# Tuning a nanobody against a Paraburkholderia zinc-finger protein

The surface this nanobody covers is helical, mixing hydrophobic side chains with charged ones. It belongs to a zinc-finger domain-containing protein from Paraburkholderia. All structures and binding outcomes here are computed from modeled complexes, and none is measured.

Target sequence: MSDLHRQDRIDELVQKLSAMLTVTCGECGEPFRRMSDNIQDNYMWACADMARKLQDLILGTSKANRTTAENDHA

Starting nanobody: QVQLQESGGGLVQAGGSLRLSCAASGSISSEMILGWYRQAPGKLRELVAAIMRGGTTRYADSVKGRFTISRDNAKNTVYLQMNSLKAEDTAVYYCNAENLVALLVYDYWGQGTQVTVSS

Modelled complex:
Amino acid sequence: MSDLHRQDRIDELVQKLSAMLTVTCGECGEPFRRMSDNIQDNYMWACADMARKLQDLILGTSKANRTTAENDHA
Amino acid sequence: QVQLQESGGGLVQAGGSLRLSCAASGSISSEMILGWYRQAPGKLRELVAAIMRGGTTRYADSVKGRFTISRDNAKNTVYLQMNSLKAEDTAVYYCNAENLVALLVYDYWGQGTQVTVSS
Repeated sequence: MSDLHRQDRIDELVQKLSAMLTVTCGECGEPFRRMSDNIQDNYMWACADMARKLQDLILGTSKANRTTAENDHA
Repeated sequence: QVQLQESGGGLVQAGGSLRLSCAASGSISSEMILGWYRQAPGKLRELVAAIMRGGTTRYADSVKGRFTISRDNAKNTVYLQMNSLKAEDTAVYYCNAENLVALLVYDYWGQGTQVTVSS
């Protein structure tokens, strides 16, 4: 039951984040790459914030509470 | 892999200044958000400052006007200039690199550097 609401939130975030990131990639991303540094920065920061929310819903971890470097990811 | 190396921590008197540096090496993404977090004894780790590739910044309210984050994209290095230091700034400071790959967020952390502000 509570897992159904959490799963709906995960599905929504995946769809929204995927759509936002598509705007930045490949030939579709040419207009994005011509925008100002400030626009690109804030857009990508919004994407990162959304990805963090998604990760927290799936894994239950908080960036602020992590004490160990996970430097083995590439 | 990404490796982070902090430097510049130490003991400083209240009202003093200190500059932290963090060099990132390895598989660096141009889209990484670089930043500094701190953790005081008995407290949760908190964001101090973060900076995007294009220079856009975020600061914790408690450090605004006193701390300045900057980055050198050619060296993949982030700096934290800490002015007007207070006893409450005493903490271990951690360098962080955040990388968004597809839908996943990867965090890379340094080992931490101690900053101690004597009153």

Numbering runs sequentially along each chain, without an antibody scheme. Every mutation is in the nanobody, and each variant is compared with the working design, the best so far.

## Tyr108Phe

Does CDR3 need this hydroxyl?

Prediction: Tyr108Phe leaves expected affinity about the same. Tyr108 rests against the target's His73, while phenylalanine finds no stable partner, so that contact seems dispensable. Tyrosine stays.

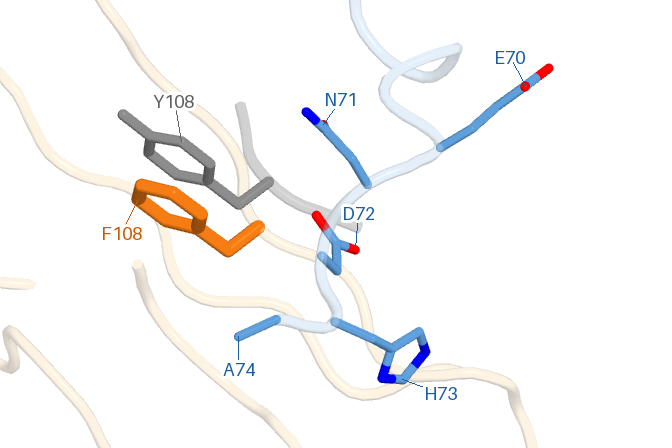
Tyr108Phe near the target's His73, with the old side chain gray, the new one orange and target residues blue. Throughout, dashed lines are the polar contacts of just the one model drawn; the description keeps to bonds found in a majority of the models.

## Leu103Arg/Tyr106Gln/Tyr108Phe

What happens when CDR3 becomes more polar?

Prediction: This variant binds more weakly in the model. Leu103 packs against the target's Val14 and Leu17, whereas arginine only grazes Ser18. Binder positions 106 and 108 make no lasting contact, and the nanobody shifts, losing Val105's backbone hydrogen bond to the target's Gln55. A charge probably suits the hydrophobic patch poorly.

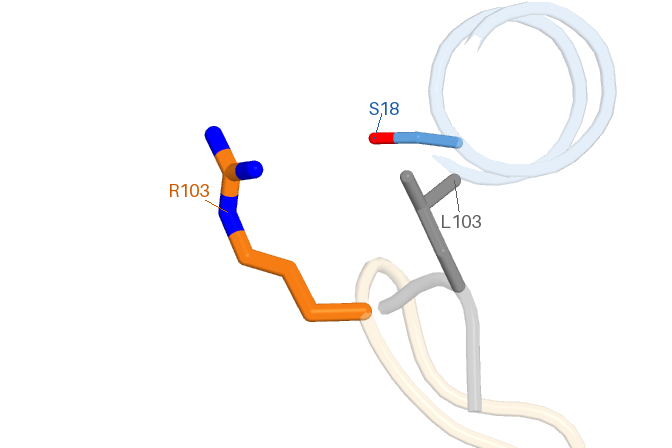
Leu103Arg by the target's Ser18, with the old binder laid onto the new pose.

## Glu98Gln

Can an amide replace this CDR3 acid?

Prediction: Glu98Gln is expected to reduce affinity. A salt bridge to the target's Arg52 becomes a hydrogen bond, presumably a weaker attraction. Glutamate stays.

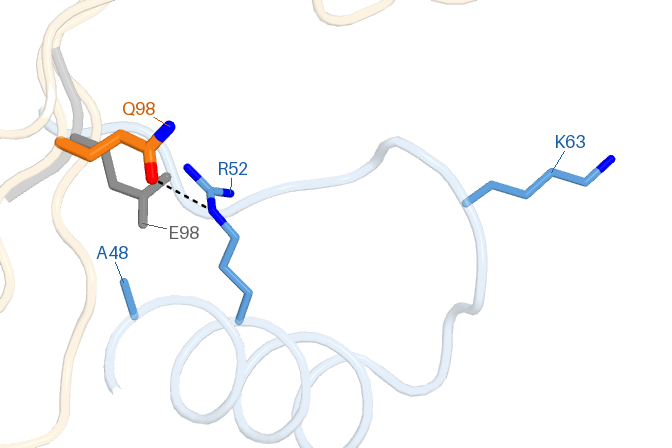
Glu98Gln with the target's Ala48, Arg52 and Lys63.

## Gly55Ala/Thr56Val/Tyr106Gly

How do two CDR2 mutations fare alongside a glycine in CDR3?

Prediction: The variant is far inferior by the score, with no reliable placement on the target. In the working design, the backbones of Gly55 and Thr56 hydrogen-bond to the target's Asp41, as does the threonine hydroxyl. Valine lacks that hydroxyl, and alanine may strain the turn. Tyr106 has no steady contact, though glycine could loosen its loop.

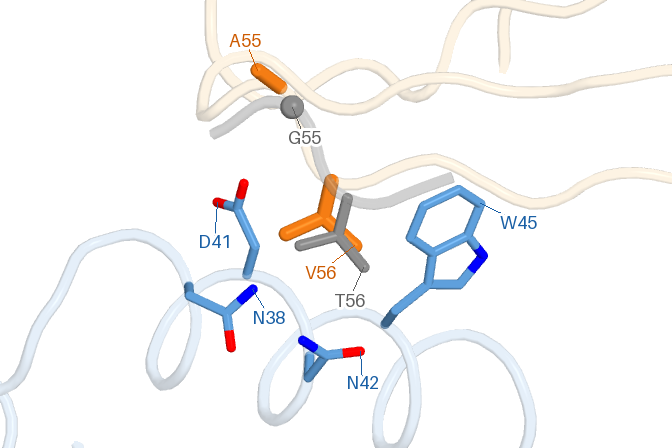
Gly55Ala/Thr56Val near the target's Asn38, Asp41 and Trp45.

## Thr57Val

What about the neighboring threonine in CDR2?

Prediction: Thr57Val makes no real difference to expected affinity. Either residue merely brushes the target's Trp45, so this hydroxyl appears unimportant. The working design is unchanged.

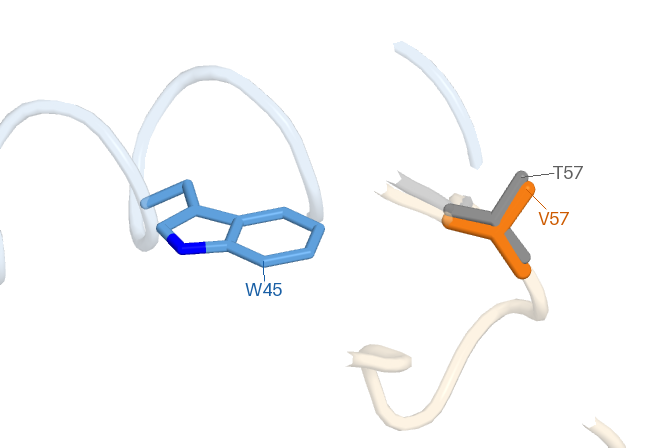
Thr57Val beside the target's Trp45.

## Leu104Trp

Is there room for a large ring in CDR3?

Prediction: Leu104Trp binds more tightly in the model. Leucine has no steady partner, but tryptophan lies against the target's Gln55, Ile58 and Leu59. Its broad ring likely buries hydrophobic surface beyond leucine's reach. Trp104 joins the working design.

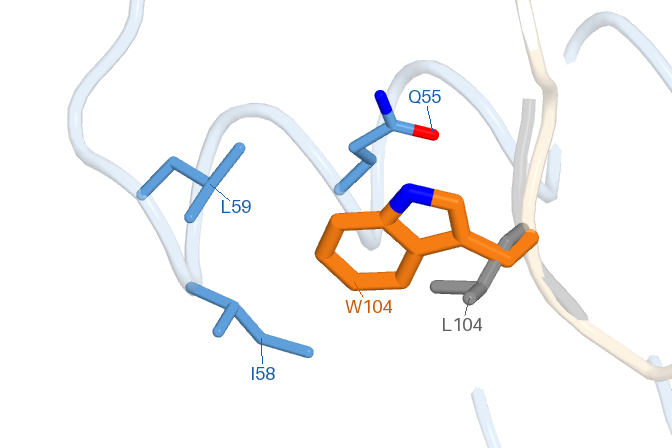
Leu104Trp with the target's Gln55, Ile58 and Leu59.

## Met32Leu/Glu98Gln/Val105Ile

What comes of conservative changes across CDR1 and CDR3?

Prediction: Together they are expected to enhance affinity. Leu32 reaches the target's Met44, where Met32 had no stable contact. Ile105 keeps valine's packing against the target's Ala48, Ala51 and Arg52 and its backbone bond to Gln55, while the binder's Leu100 gains the target's Leu21. Gln98 again trades a salt bridge for a hydrogen bond. That was unfavorable alone, so added packing probably outweighs it. All three are carried forward.

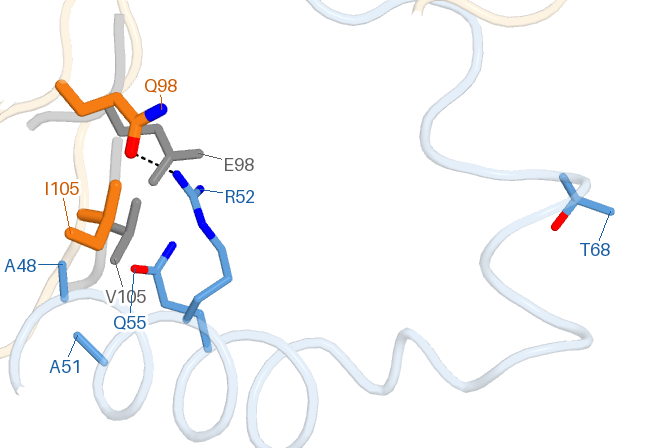
Val105Ile and Glu98Gln with the target's Ala48, Ala51, Arg52 and Gln55.

## Thr56Ser/Ile105Met

What if two branched side chains become unbranched?

Prediction: This pair is expected to reduce affinity sharply, and its position on the target is uncertain. In the working design, Thr56 hydrogen-bonds to the target's Asn38 and Asp41 and packs against Trp45. Serine lacks its methyl, while methionine may fit Ile105's site poorly. Either could be responsible.

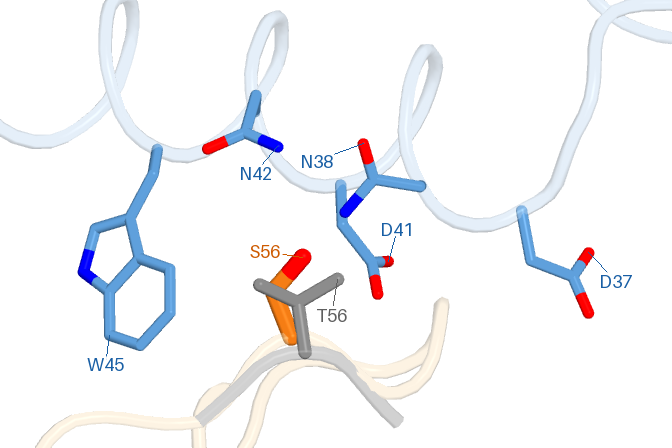
Thr56Ser near the target's Asn38, Asp41 and Trp45, laid onto the earlier design's pose.

## Arg58Glu/Leu100Val

How does a CDR2 charge reversal combine with a shorter CDR3 residue?

Prediction: Modeled binding is much weaker, and no dependable complex emerges. Arg58 lies against the target's Trp45 and pairs with Asp49, which would likely repel glutamate. Valine may also fall short of the target's Leu21 and Cys47, both touched by Leu100.

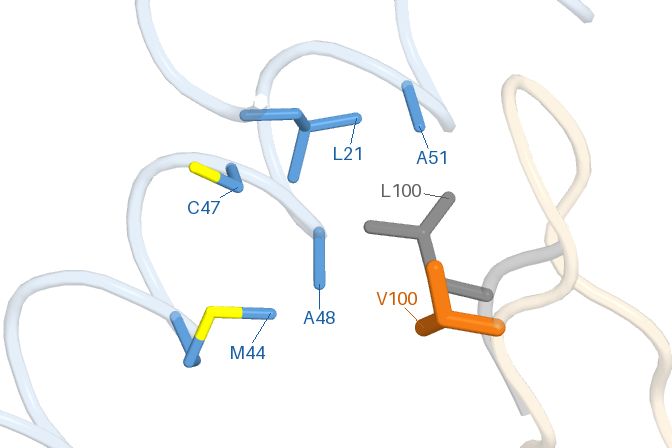
Leu100Val near the target's Leu21, Met44 and Cys47, laid onto the earlier design's pose.

## Thr57Tyr/Leu103Tyr/Trp104Asn

What do two tyrosines and an asparagine bring?

Prediction: By the score, the variant is far inferior, and it cannot be placed with confidence. Asparagine removes the ring covering the target's Ile58 and Leu59, a plausible cost. The tyrosines might also crowd the target's Trp45 and Leu17.

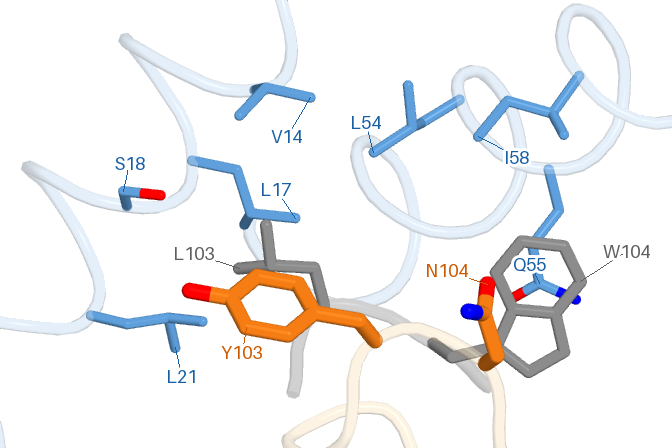
Leu103Tyr/Trp104Asn near the target's Leu17, Gln55 and Ile58, laid onto the earlier design's pose.

## Gln98Asp

How does a short acid perform here?

Prediction: Gln98Asp binds more weakly in the model. It forms a salt bridge with the target's Arg52 in place of a hydrogen bond, so the contacts do not explain the loss. Since glutamate outperforms glutamine earlier, length may matter as well as charge. Gln98 stays.

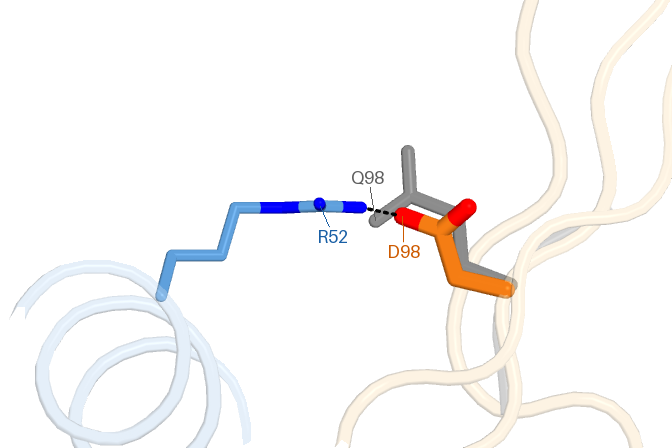
Gln98Asp beside the target's Arg52.

## Ile33Pro/Thr56Ser

What follows from proline in CDR1 and serine in CDR2?

Prediction: Lower affinity is expected. Both positions lose their packing against the target's Trp45, and Ser56 keeps its bonds to Asp41 but not Asn38. The binder's Leu32 and Gln98 also lose their partners, perhaps because proline distorts CDR1. Ser56 does permit a defined complex here, hinting that Met105 contributes to the earlier, larger drop.

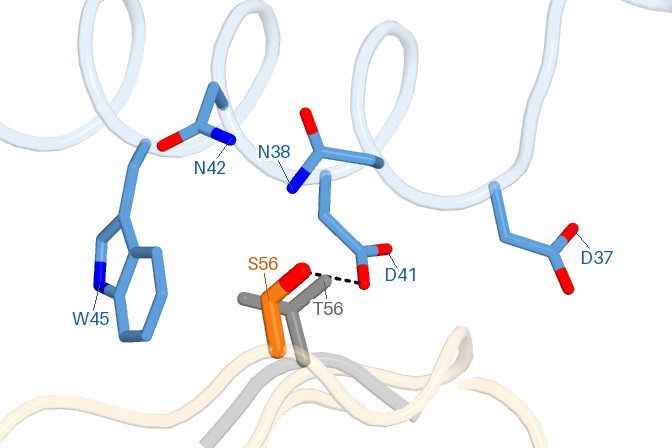
Thr56Ser with the target's Asn38, Asp41 and Trp45.

## Arg58Leu/Asp107Arg

What if CDR2 loses a positive charge and CDR3 gains one?

Prediction: The variant is predicted to bind far more weakly, with no trustworthy pose. Arg58 pairs with the target's Asp49, and Asp107 with its Arg52. Leucine cannot make the first salt bridge, and arginine would bring like charges together at the second.

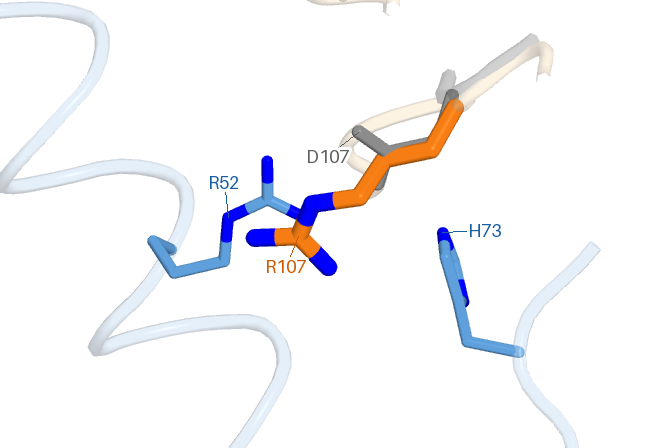
Asp107Arg near the target's Arg52 and His73, laid onto the earlier design's pose.

## Arg58His/Leu103Pro

Can histidine and proline stand in at these positions?

Prediction: A large fall in affinity is expected. His58 still packs against the target's Trp45 but lacks the salt bridge to Asp49, and Pro103 only skims Leu17 and nearby residues. The nanobody shifts, and its Asp107 separates from the target's Arg52. Both mutations may contribute.

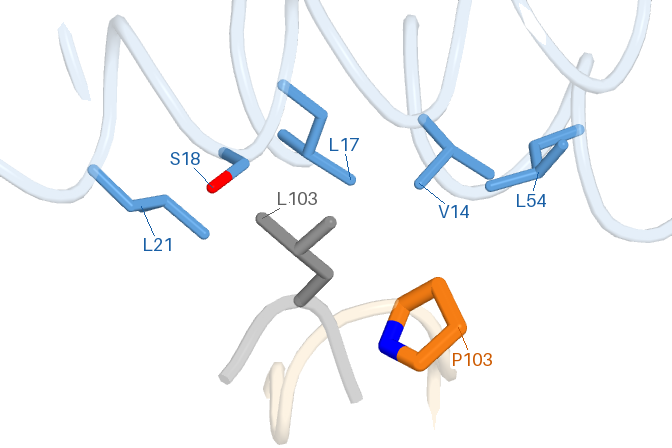
Leu103Pro with the target's Val14, Leu17, Leu21 and Leu54.

## Leu100Tyr

Does a polar aromatic suit this CDR3 position?

Prediction: Leu100Tyr is inferior by the score. Tyrosine packs against the target's Ala48 but gives up leucine's contacts with Leu21 and Cys47. The binder's Ala50 and Thr56 also stop packing against the target's Trp45, though Thr56 now hydrogen-bonds to it instead of Asn38. The hydroxyl may be awkward in this largely nonpolar site. Leucine stays.

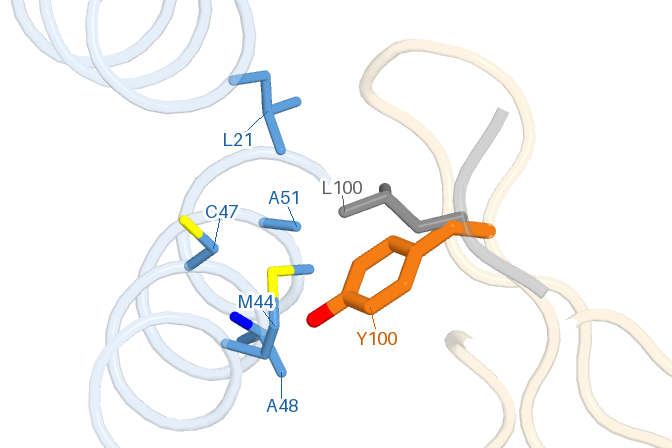
Leu100Tyr with the target's Leu21, Cys47 and Ala48.

## Leu100Phe/Ala102Gly

What about phenylalanine there, with a glycine nearby?

Prediction: This variant is predicted to bind more tightly. Phe100 keeps the target's Leu21 and Cys47 and adds Leu17, Met44, Ala48 and Ala51. Gly102 just grazes the target's Leu21, and as the pose shifts, the binder's Leu103 gains the target's Ser18. Ala50 and Thr56 change contacts just as with tyrosine, so the difference probably lies in CDR3. The ring appears to fill the site, though glycine may help it settle. Both are carried forward.

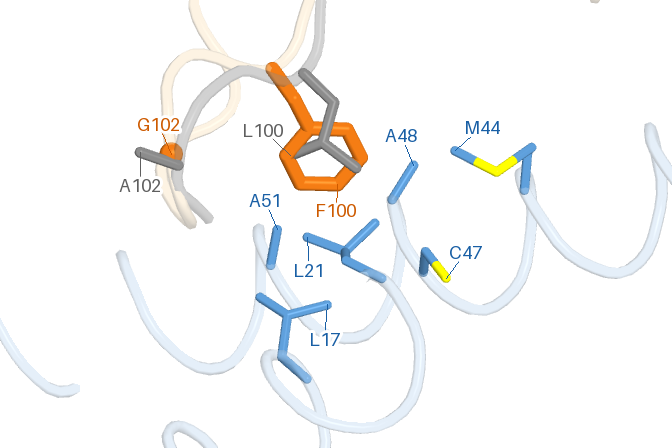
Leu100Phe/Ala102Gly with the target's Leu17, Leu21, Met44, Cys47, Ala48 and Ala51.

## Gly54Ile/Leu103Phe/Tyr106Lys

How do added bulk in two loops and a lysine fare?

Prediction: Modeled binding is much weaker. Ile54 keeps the backbone bond to the target's Asp41 and adds packing against Asp37, Gln40 and Asp41. Phe103 adds the target's Leu21, and Lys106 has no steady partner. The pose shifts, and Thr56 loses its bond to the target's Trp45 while Ala50 regains contact with it. These contacts do not readily explain so large a drop, though isoleucine may strain the turn. The variant is set aside.

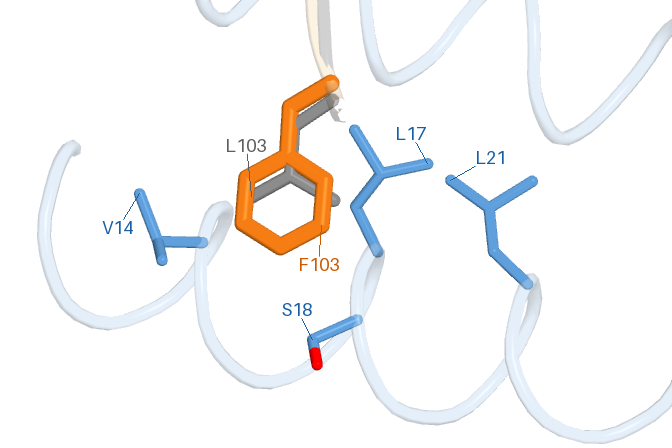
Leu103Phe with the target's Val14, Leu17, Ser18 and Leu21.

## What this target wants from a binder

The best design carries Met32Leu/Glu98Gln/Leu100Phe/Ala102Gly/Leu104Trp/Val105Ile. It is predicted to bind far more tightly than the starting nanobody, with a confidently modeled interface.

Final nanobody: QVQLQESGGGLVQAGGSLRLSCAASGSISSELILGWYRQAPGKLRELVAAIMRGGTTRYADSVKGRFTISRDNAKNTVYLQMNSLKAEDTAVYYCNAQNFVGLWIYDYWGQGTQVTVSS

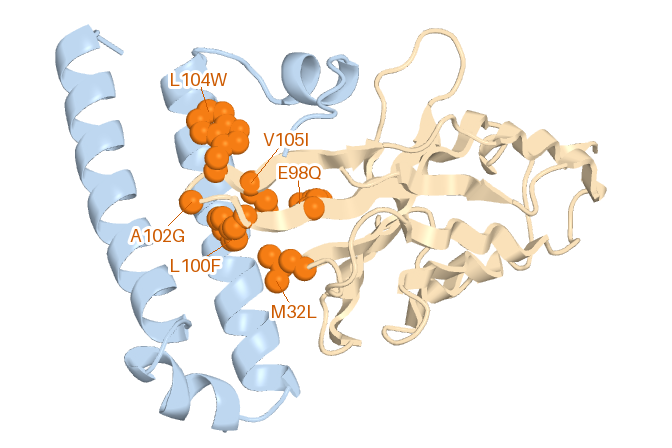
The final complex, with the target pale blue, the binder pale orange and side chains that differ from the start as orange spheres.

The predictions favor hydrophobic CDR3 side chains matched to their sites: Phe100 among the target's Leu21, Met44 and Cys47, Leu103 against Val14 and Leu17, Trp104 over Ile58 and Leu59, and Ile105 on Ala48 and Ala51. Of these, only Trp104 shows a benefit in isolation. The binder's Leu32, Ile33 and Met52 cover the target's Met44 and Trp45.

Polar anchors complete the interface. The binder's Gly54, Gly55 and Thr56 hold the target's Asp41, Arg58 pairs with its Asp49, and Asp107 with its Arg52 and Arg66. Binder position 98 seems to want a long polar side chain facing the target's Arg52.

The predictions disfavor Asp98 and Tyr100. They also argue against replacing Thr56, Arg58 or Leu103, or enlarging the CDR2 glycines, although that evidence comes only from combined mutations.